Substitutions in a minibinder against Roseobacter DNA polymerase III subunit gamma/tau

The target is DNA polymerase III subunit gamma/tau from Roseobacter.

Target sequence (possibly a single domain): MKFSTQEVMAVPIQQAFDLLTEFSELEQAARRRGAQIQRLDALDGPAVGMQWMAVFVHRNRGRRVEVLLTELIAPHVIGVDFTSQGIKGQSRVELLALSPQRTRVMVSLEMRPGTLAARLLLQSLKIAKARLTERYKARVAQYLKELELKAEWQRPGED

Starting minibinder: EEEEEEEEFEEIIKDFTKEELEEGKEELREHFVDEEEYFRDMYFELKELAEETGDPEAEEDAEFYKPIAKSYKKLYKKRVKQLKELLKQ

Predicted complex (target, then binder):
């Protein structure tokens, strides 16, 4: 099962990459949405091999997602692998400079079930794929807009 | 279509041994209560919140969970029954 979307950020490509790799900010964003986030590595700064355990709790039940940073090719590529409940997946962000001040951000997500139970669970989700796609696009667009606004507040020399 | 879903199921089970089908059946049974209950509970909680507050975002979220919960309930019952029949042989 695959999802993809693209947006344009009104920032230079290196700034877009830096914003998207501020992983401490991503961790805080996830916590605000109710996730329990733990770093599973001791790496300092953005680097391949960074690893997270995310737990989403509802009514004394936890859903665990493990995330591994697998690609970090400045300023063009950010890739992660994730695993949850017998589903393995990959998310990838690709950046393309459209101009000195505009960057296209292409985001993709692929889920690959490995177990029988995971394959049957994903079969159940196919009915909702159109709604899942629409929600995916909206969440990415909203997040990238938030990063754009953050970039405006960080600009030095504002009058 | 239901025919495409059944063809996909038949292709899926071909990739697994009898032992793996037994393990998958038990795993699905153990998780069905958790997964279907989760999505069903989320739907009703958000639906109640939408009725109490008039919040359109809560209504949209409830309508997001509803079809997923229905799909899990329907396919789970069907797949467990099919696997039980296969494994009786």
């Amino acid at each position: 099962m695959k999802f993809s979307t693209q947006e344009v950020m009104a920032v230079p490509i290196q700034q877009a990459f830096d914003l998207l790799t501020e992983f401490s900010e991503l961790e805080q964003a996830a916590r605000r949405r109710g996730a329990q986030i733990q770093r599973l590595d001791a790496l300092d700064g953005p680097a391949v091999g960074m690893q997270w355990m995310a737990v989403f709790v509802h009514r004394n039940r936890g859903r665990r997602v493990e995330v591994l940073l697998t690609e970090l090719i400045a300023p063009h590529v950010i890739g992660v692998d994730f695993t949850s409940q017998g589903i393995k997946g990959q998310s990838r962000v690709e950046l393309l400079a459209l101009s000195p001040q505009r960057t296209r951000v292409m985001v993709s997500l692929e889920m690959r079930p490995g177990t029988l139970a995971a394959r049957l669970l994903l079969q159940s989700l196919k009915i909702a794929k159109a709604r899942l796609t629409e929600r995916y696009k909206a969440r990415v667009a909203q997040y990238l807009k938030e990063l754009e606004l953050k970039a405006e507040w960080q600009r030095p020399g504002e009058d | 279509e239901e025919e495409e879903e059944e063809e996909e199921f038949e292709e899926i089970i071909k990739d697994f041994t009898k032992e793996e089908l037994e393990e998958g059946k038990e795993e699905l049974r153990e998780h069905f209560v958790d997964e279907e209950e989760y999505f069903r509970d989320m739907y009703f909680e958000l639906k109640e919140l939408a009725e109490e507050t008039g919040d359109p975002e809560a209504e949209e979220d409830a309508e997001f969970y509803k079809p997923i919960a229905k799909s899990y309930k329907k396919l789970y019952k069907k797949r467990v029954k099919q696997l039980k029949e296969l494994l009786k042989q």

Everything said here about structures and binding comes from computational prediction rather than measurement.

The first mutant modeled is E5Y, in binder helix 1, and it appears to leave binding about the same. The binder's Glu5 makes a backbone hydrogen bond with target Gln123. Tyr5 keeps that bond, lies against target Lys126 and Ile127, and hydrogen-bonds to the Ile127 backbone. These added contacts bring no evident benefit, so the starting design remains the template, the best design so far and the one on which the next mutant is built.

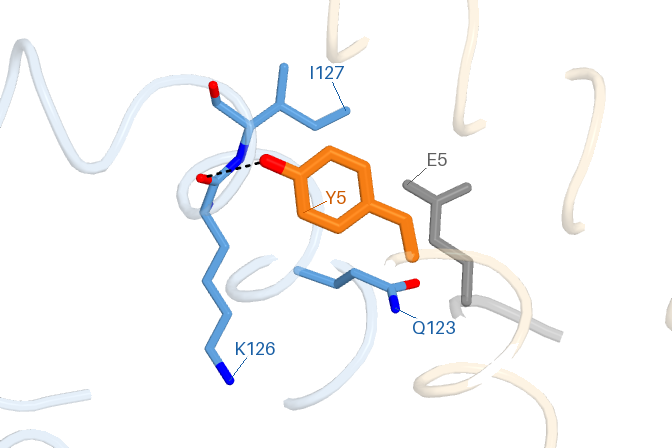
E5Y near target Gln123, Lys126 and Ile127, with the old side chain in gray, the new one in orange and target residues in blue. Here and below, any dashes link polar atoms that lie close in one sampled model; the text follows the consensus of the predictions, so the two can differ.

In this binder, E8L in helix 1 is predicted to reduce binding. Glu8 rests against target Gln123, hydrogen-bonds to it and forms a salt bridge with target Lys126. The mutant cannot be placed reliably on the target, so its contacts are unknown. Leucine can supply neither the charge nor the side-chain hydrogen bond, which probably accounts for the loss. Glu8 stays.

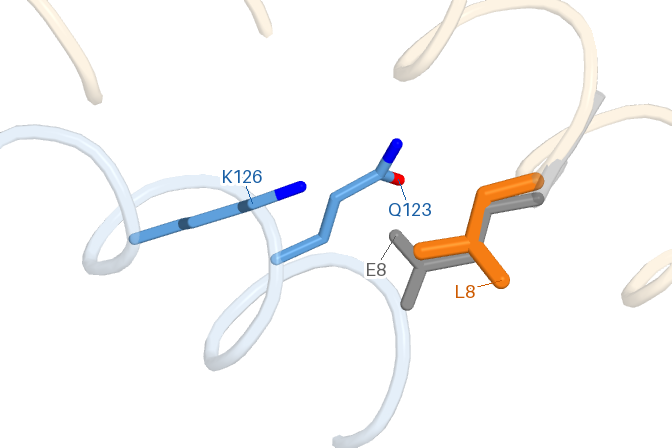
E8L shown with target Gln123 and Lys126.

The modeled interaction of the R79G mutant loses strength against the template. Arg79, in binder helix 3, lies along target Leu120 and hydrogen-bonds to target Gln123. With glycine there, no dependable binding arrangement emerges. Removing the side chain takes away the means for both contacts, and the flexibility of glycine may also loosen the helix. The template keeps Arg79.

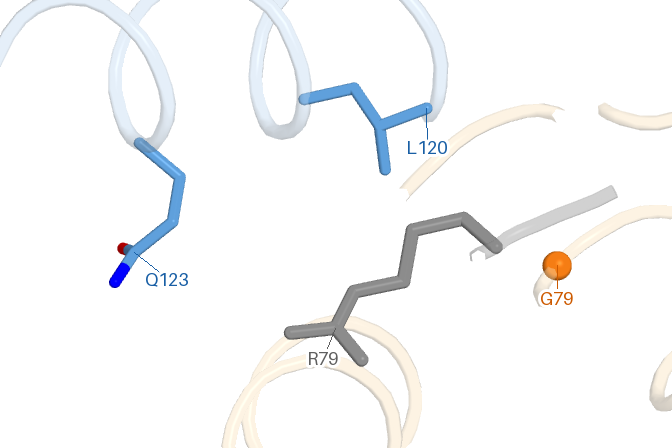
R79G shown with target Leu120 and Gln123.

E20F makes predicted binding weaker. Glu20, in binder helix 2, only grazes target Leu116. Phenylalanine could in principle meet that leucine with a nonpolar face, but the mutant's position on the target is uncertain. So slight an original contact does not explain the loss, and the substitution is dropped.

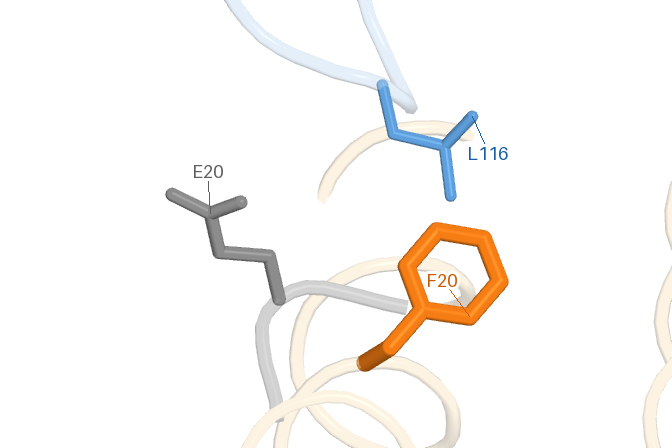
E20F near target Leu116, with the mutant superimposed on the template's pose.

With D61A on the binder, computed binding is roughly level with the template. Asp61, in helix 3, forms a salt bridge with target Arg135, whereas Ala61 has no lasting contact with the target. This ion pair seems dispensable here, perhaps because its attraction is offset by the cost of drawing both charges away from water. With nothing gained, Asp61 is retained.

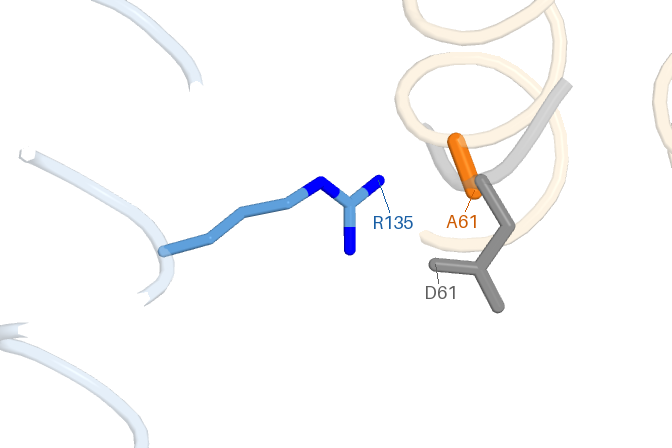
D61A shown with target Arg135.

The substitution modeled next is E20M, and it appears to impair binding. Methionine is more flexible than phenylalanine, yet it too gives no trustworthy complex when it replaces the helix 2 glutamate that brushes target Leu116. Since both nonpolar replacements do harm, the charge or polarity of the binder's Glu20 may matter in a way the contacts do not show. Glu20 is kept.

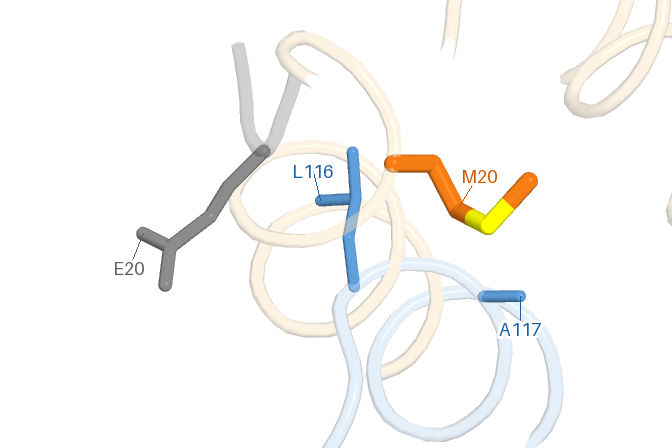
E20M near target Leu116 and Ala117, with the mutant superimposed on the template's pose.

In this binder, I12E boosts predicted binding. Ile12, in helix 1, sits against target Arg119, and Glu12 turns that contact into a salt bridge. A carboxylate complements the positive guanidinium group as a hydrocarbon cannot, which is the likely source of the gain. Other contacts shift too. The binder's Glu5 trades its backbone hydrogen bond with target Gln123 for close contact with that residue and a salt bridge to target Lys126. Binder Glu27 gains a hydrogen bond to target Thr115, while binder Glu8 lets go of Gln123. The I12E mutant becomes the template.

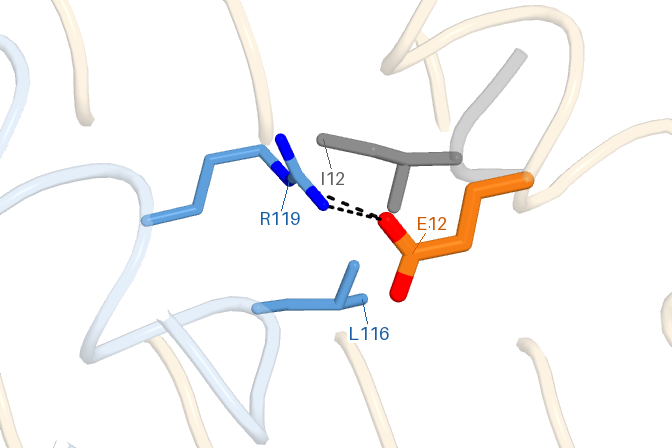
I12E near target Leu116 and Arg119, with the previous binder superimposed on the new pose.

The computed interaction of the E27W mutant is far weaker than the template's. Glu27, in binder helix 2, hydrogen-bonds to target Thr115 and touches target Ala117. The tryptophan mutant has no well-defined placement. Its large indole cannot accept a hydrogen bond as the carboxylate does, and it may be too bulky for this spot, where a target loop runs into a helix. Glu27 remains.

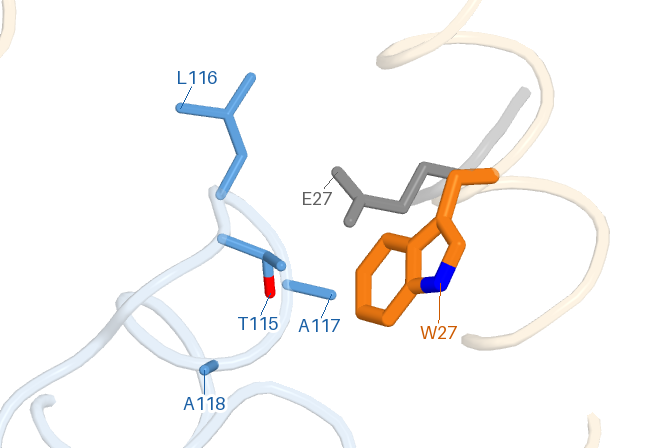
E27W near target Thr115, Leu116, Ala117 and Ala118, with the mutant superimposed on the template's pose.

S71L makes modeled binding much weaker. Ser71, in binder helix 3, sits against target Ser124, and with leucine in its place the prediction does not settle on a complex. A branched, wholly nonpolar side chain may fit poorly so close to the target helix, where it can offer nothing to nearby polar groups. The substitution is not carried forward.

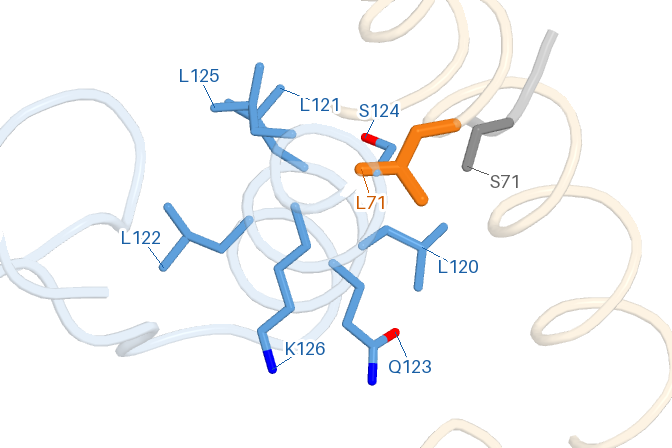
S71L beside target Leu120 through Lys126, with the mutant superimposed on the template's pose.

With L28Y on the binder, predicted binding is down against the template. Leu28, in helix 2, nestles against a nonpolar patch made of target Leu116, Ala117 and Leu120. Where Tyr28 would sit cannot be said with confidence. Its longer, rigid ring and polar hydroxyl plausibly match this patch less well than leucine does, and Leu28 stays.

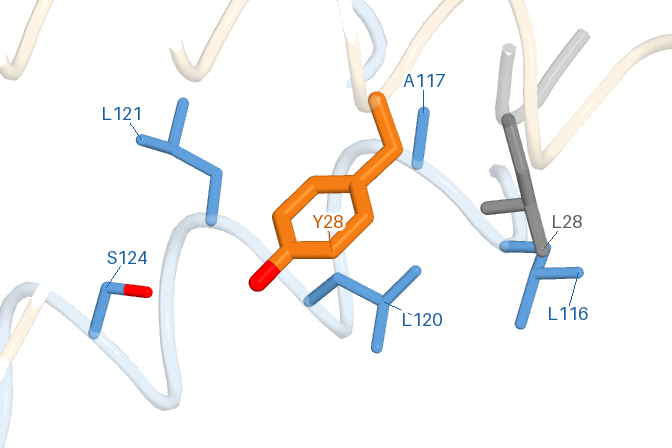
L28Y shown with target Leu116, Ala117, Leu120, Leu121 and Ser124.

Modeled in this case is E5M, which appears to leave binding essentially unaffected. In the current template, Glu5 touches target Gln123 and Lys126, with a hydrogen bond to the first and a salt bridge to the second. Met5 still touches both and makes a backbone hydrogen bond with Gln123, but the salt bridge is gone. Binder Tyr38 also parts from target His58, and binder Arg79 from target Leu120. The charge at position 5 seems optional in this background, and the template is unchanged.

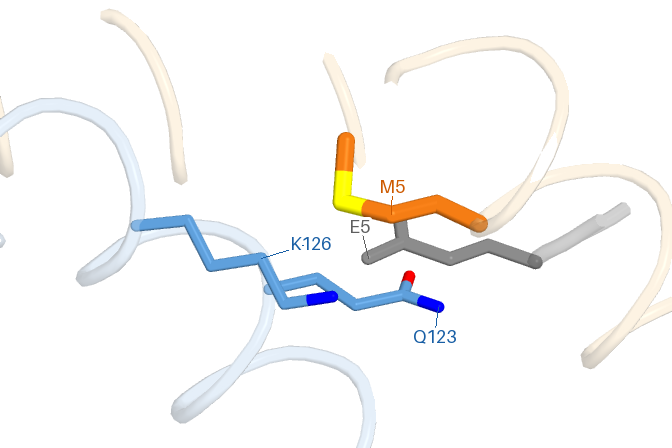
E5M shown with target Gln123 and Lys126.

In this binder, I68F is expected to reduce binding sharply. Ile68, in helix 3, fits against target Leu125, Ile127 and Ala128. Phenylalanine is also hydrophobic, but the mutant yields no reliable docked structure. Shape therefore seems to matter here, with a broad aromatic ring probably unable to occupy the space that suits isoleucine. Ile68 is retained.

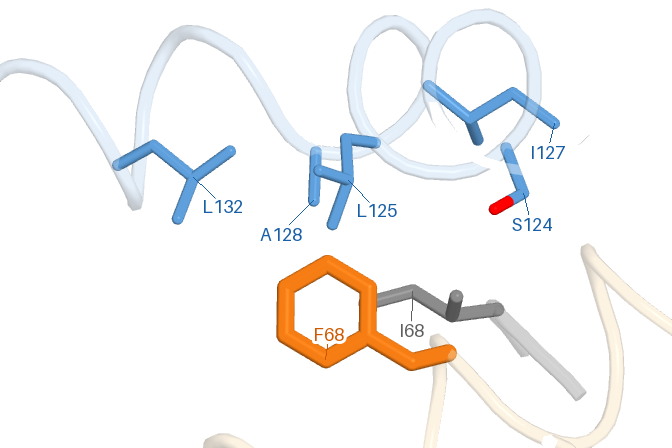
I68F shown with target Ser124, Leu125, Ile127, Ala128 and Leu132.

The predicted interaction of the S71N mutant gains strength over the template. Where the template's Ser71 simply rests against target Ser124, Asn71 hydrogen-bonds to the Ser124 backbone and also reaches target Ile127. Elsewhere, binder Glu5 regains its backbone hydrogen bond with target Gln123, and binder Arg79 loses touch with target Leu120. Asparagine is close to leucine in size, so the contrast with S71L suggests that the polar amide is what suits this site. The new template carries I12E and S71N.

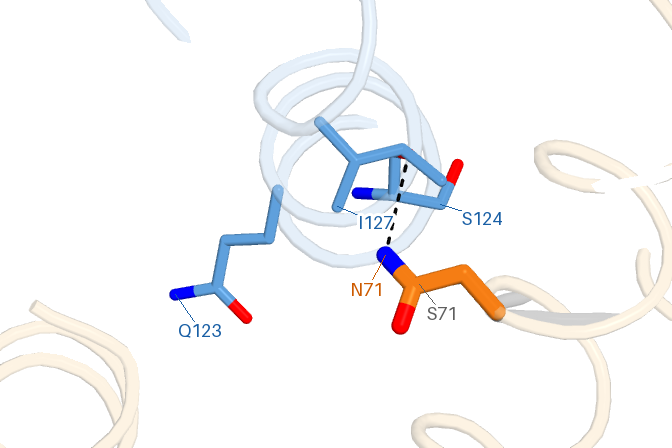
S71N shown with target Gln123, Ser124 and Ile127.

E5Y, repeated on this template, makes computed binding far weaker. Like Glu5, Tyr5 lies against target Gln123 and Lys126 and makes the backbone hydrogen bond with Gln123, but it gives up the salt bridge to Lys126. Binder Leu75 picks up target Leu120, while binder Glu27 slips away from target Leu116. The salt bridge may count for more in this background, although E5M shed it harmlessly before, so the contacts do not fully explain so large a drop. A substitution that is neutral in one template can be costly in another. Glu5 stays.

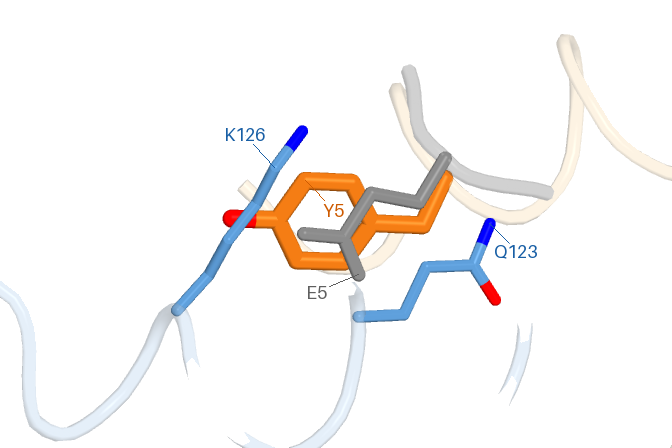
E5Y shown with target Gln123 and Lys126.

With F64M on the binder, modeled binding is up against the template. Phe64 and Met64, in helix 3, touch the same target residues: Ala128, Arg131, Leu132 and Arg135. The gains lie nearby, where binder Glu57 forms a salt bridge and a backbone hydrogen bond with Arg131, and binder Asp61 settles against Arg135. In helix 1, Glu5 loses its backbone hydrogen bond with target Gln123 and its packing against target Lys126, and binder Phe9 leaves target Arg119. Flexible methionine may preserve the nonpolar contact while letting neighboring acidic residues approach the arginines. F64M joins I12E and S71N in the template.

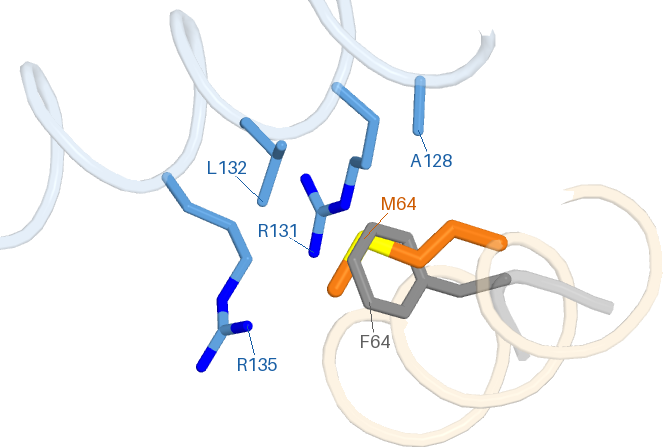
F64M shown with target Ala128, Arg131, Leu132 and Arg135.

When Y43H is modeled, it appears to leave binding much as it is. Neither tyrosine nor histidine at this helix 2 position makes a persistent contact with the target, which fits the neutral result. Contacts appear elsewhere, between binder Glu5, Phe9 and Tyr38 and target Lys126, Arg119 and His58 respectively, but bring no clear advantage. The template keeps Tyr43.

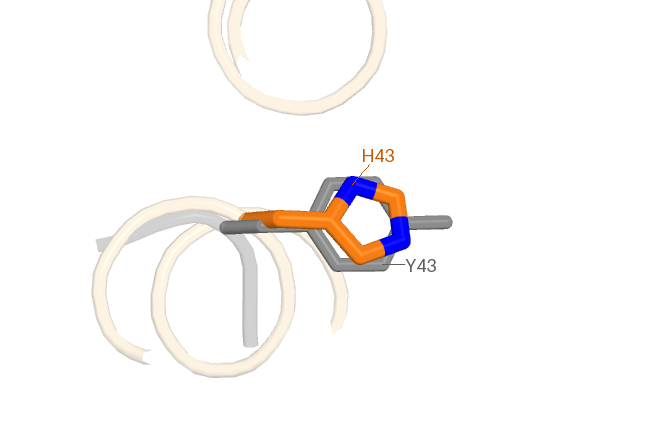
Y43H, with no target residue near enough to be drawn.

In this binder, L75V does not appreciably alter predicted binding. Leu75, in helix 3, touches target Gln123 and Ser124, while the shorter Val75 touches target Leu120 and Gln123. Binder Glu2 adds a hydrogen bond to Gln123, and binder Phe9 comes against target Arg119 and Leu120. The site seems to accept either aliphatic side chain, and Leu75 is left in place.

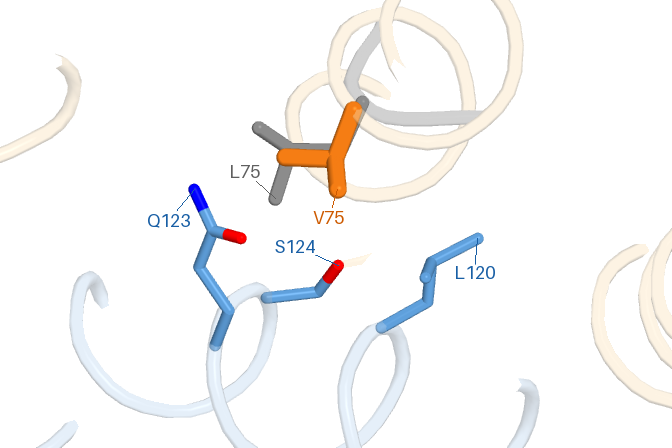
L75V shown with target Leu120, Gln123 and Ser124.

The modeled interaction of the E12I mutant, which restores the starting residue, loses a great deal of strength against the template. The binder's Glu12 forms a salt bridge with target Arg119 and lies against target Leu116, whereas Ile12 merely touches Arg119. Binder Ile13 also loses contact with Leu116, and binder Glu27 loses its hydrogen bonds to target Thr115 and the Leu116 backbone. The reversal supports the idea that the salt bridge helps seat this whole part of the interface. Glu12 is kept.

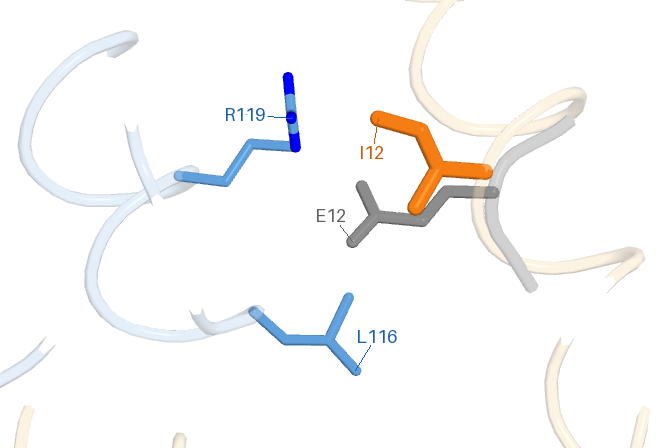
E12I shown with target Leu116 and Arg119.

The best design overall carries I12E, S71N and F64M. It is predicted to bind far better than the starting minibinder, and its interface is modeled with confidence.

Final sequence: EEEEEEEEFEEEIKDFTKEELEEGKEELREHFVDEEEYFRDMYFELKELAEETGDPEAEEDAEMYKPIAKNYKKLYKKRVKQLKELLKQ

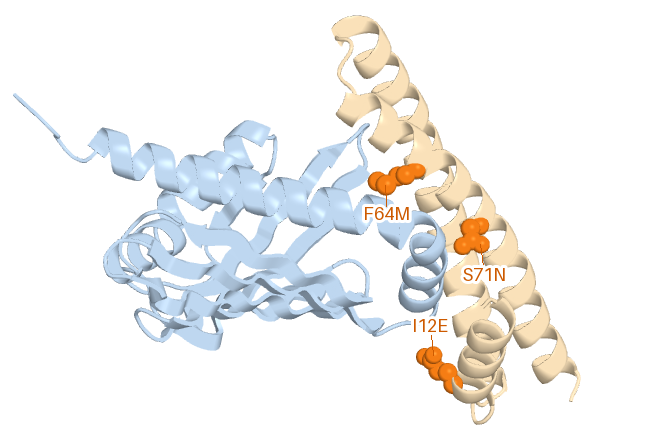
The whole final complex, with the target in pale blue, the binder in pale orange and the side chains changed by I12E, S71N and F64M as orange spheres.

Against this target, the predictions favor a binder that combines well-fitted nonpolar side chains with acidic partners for the target's basic residues. The best-supported choices on the binder are glutamate at position 12, facing target Arg119, asparagine at 71, bonding to the backbone of target Ser124, and flexible methionine at 64, beside target Ala128, Arg131, Leu132 and Arg135. Binder Leu28 and Ile68 cover the target's nonpolar patches around Leu120 and Leu125 and are favored over aromatic replacements, while position 75 accepts leucine or valine.

The predictions also favor keeping binder Glu27 for its hydrogen bonds around target Thr115, binder Arg79 for target Gln123, and binder Glu5 for target Lys126, though the need for Glu5 depends on the background. Binder Glu8 and Glu20 are better left polar on the evidence of the starting design, even though neither is a main contact in the final complex. Binder Glu35, Glu37 and Glu45 pair with target Arg63, Arg61 and Arg59 respectively, but their contributions are untested, and D61A suggests that not every salt bridge is needed. The changes to avoid, by these predictions, are large aromatic rings at binder positions 27, 28 and 68, leucine at 8 or 71, nonpolar residues at 20, glycine at 79, isoleucine at 12, and tyrosine at 5 once Glu12 and Asn71 are in place.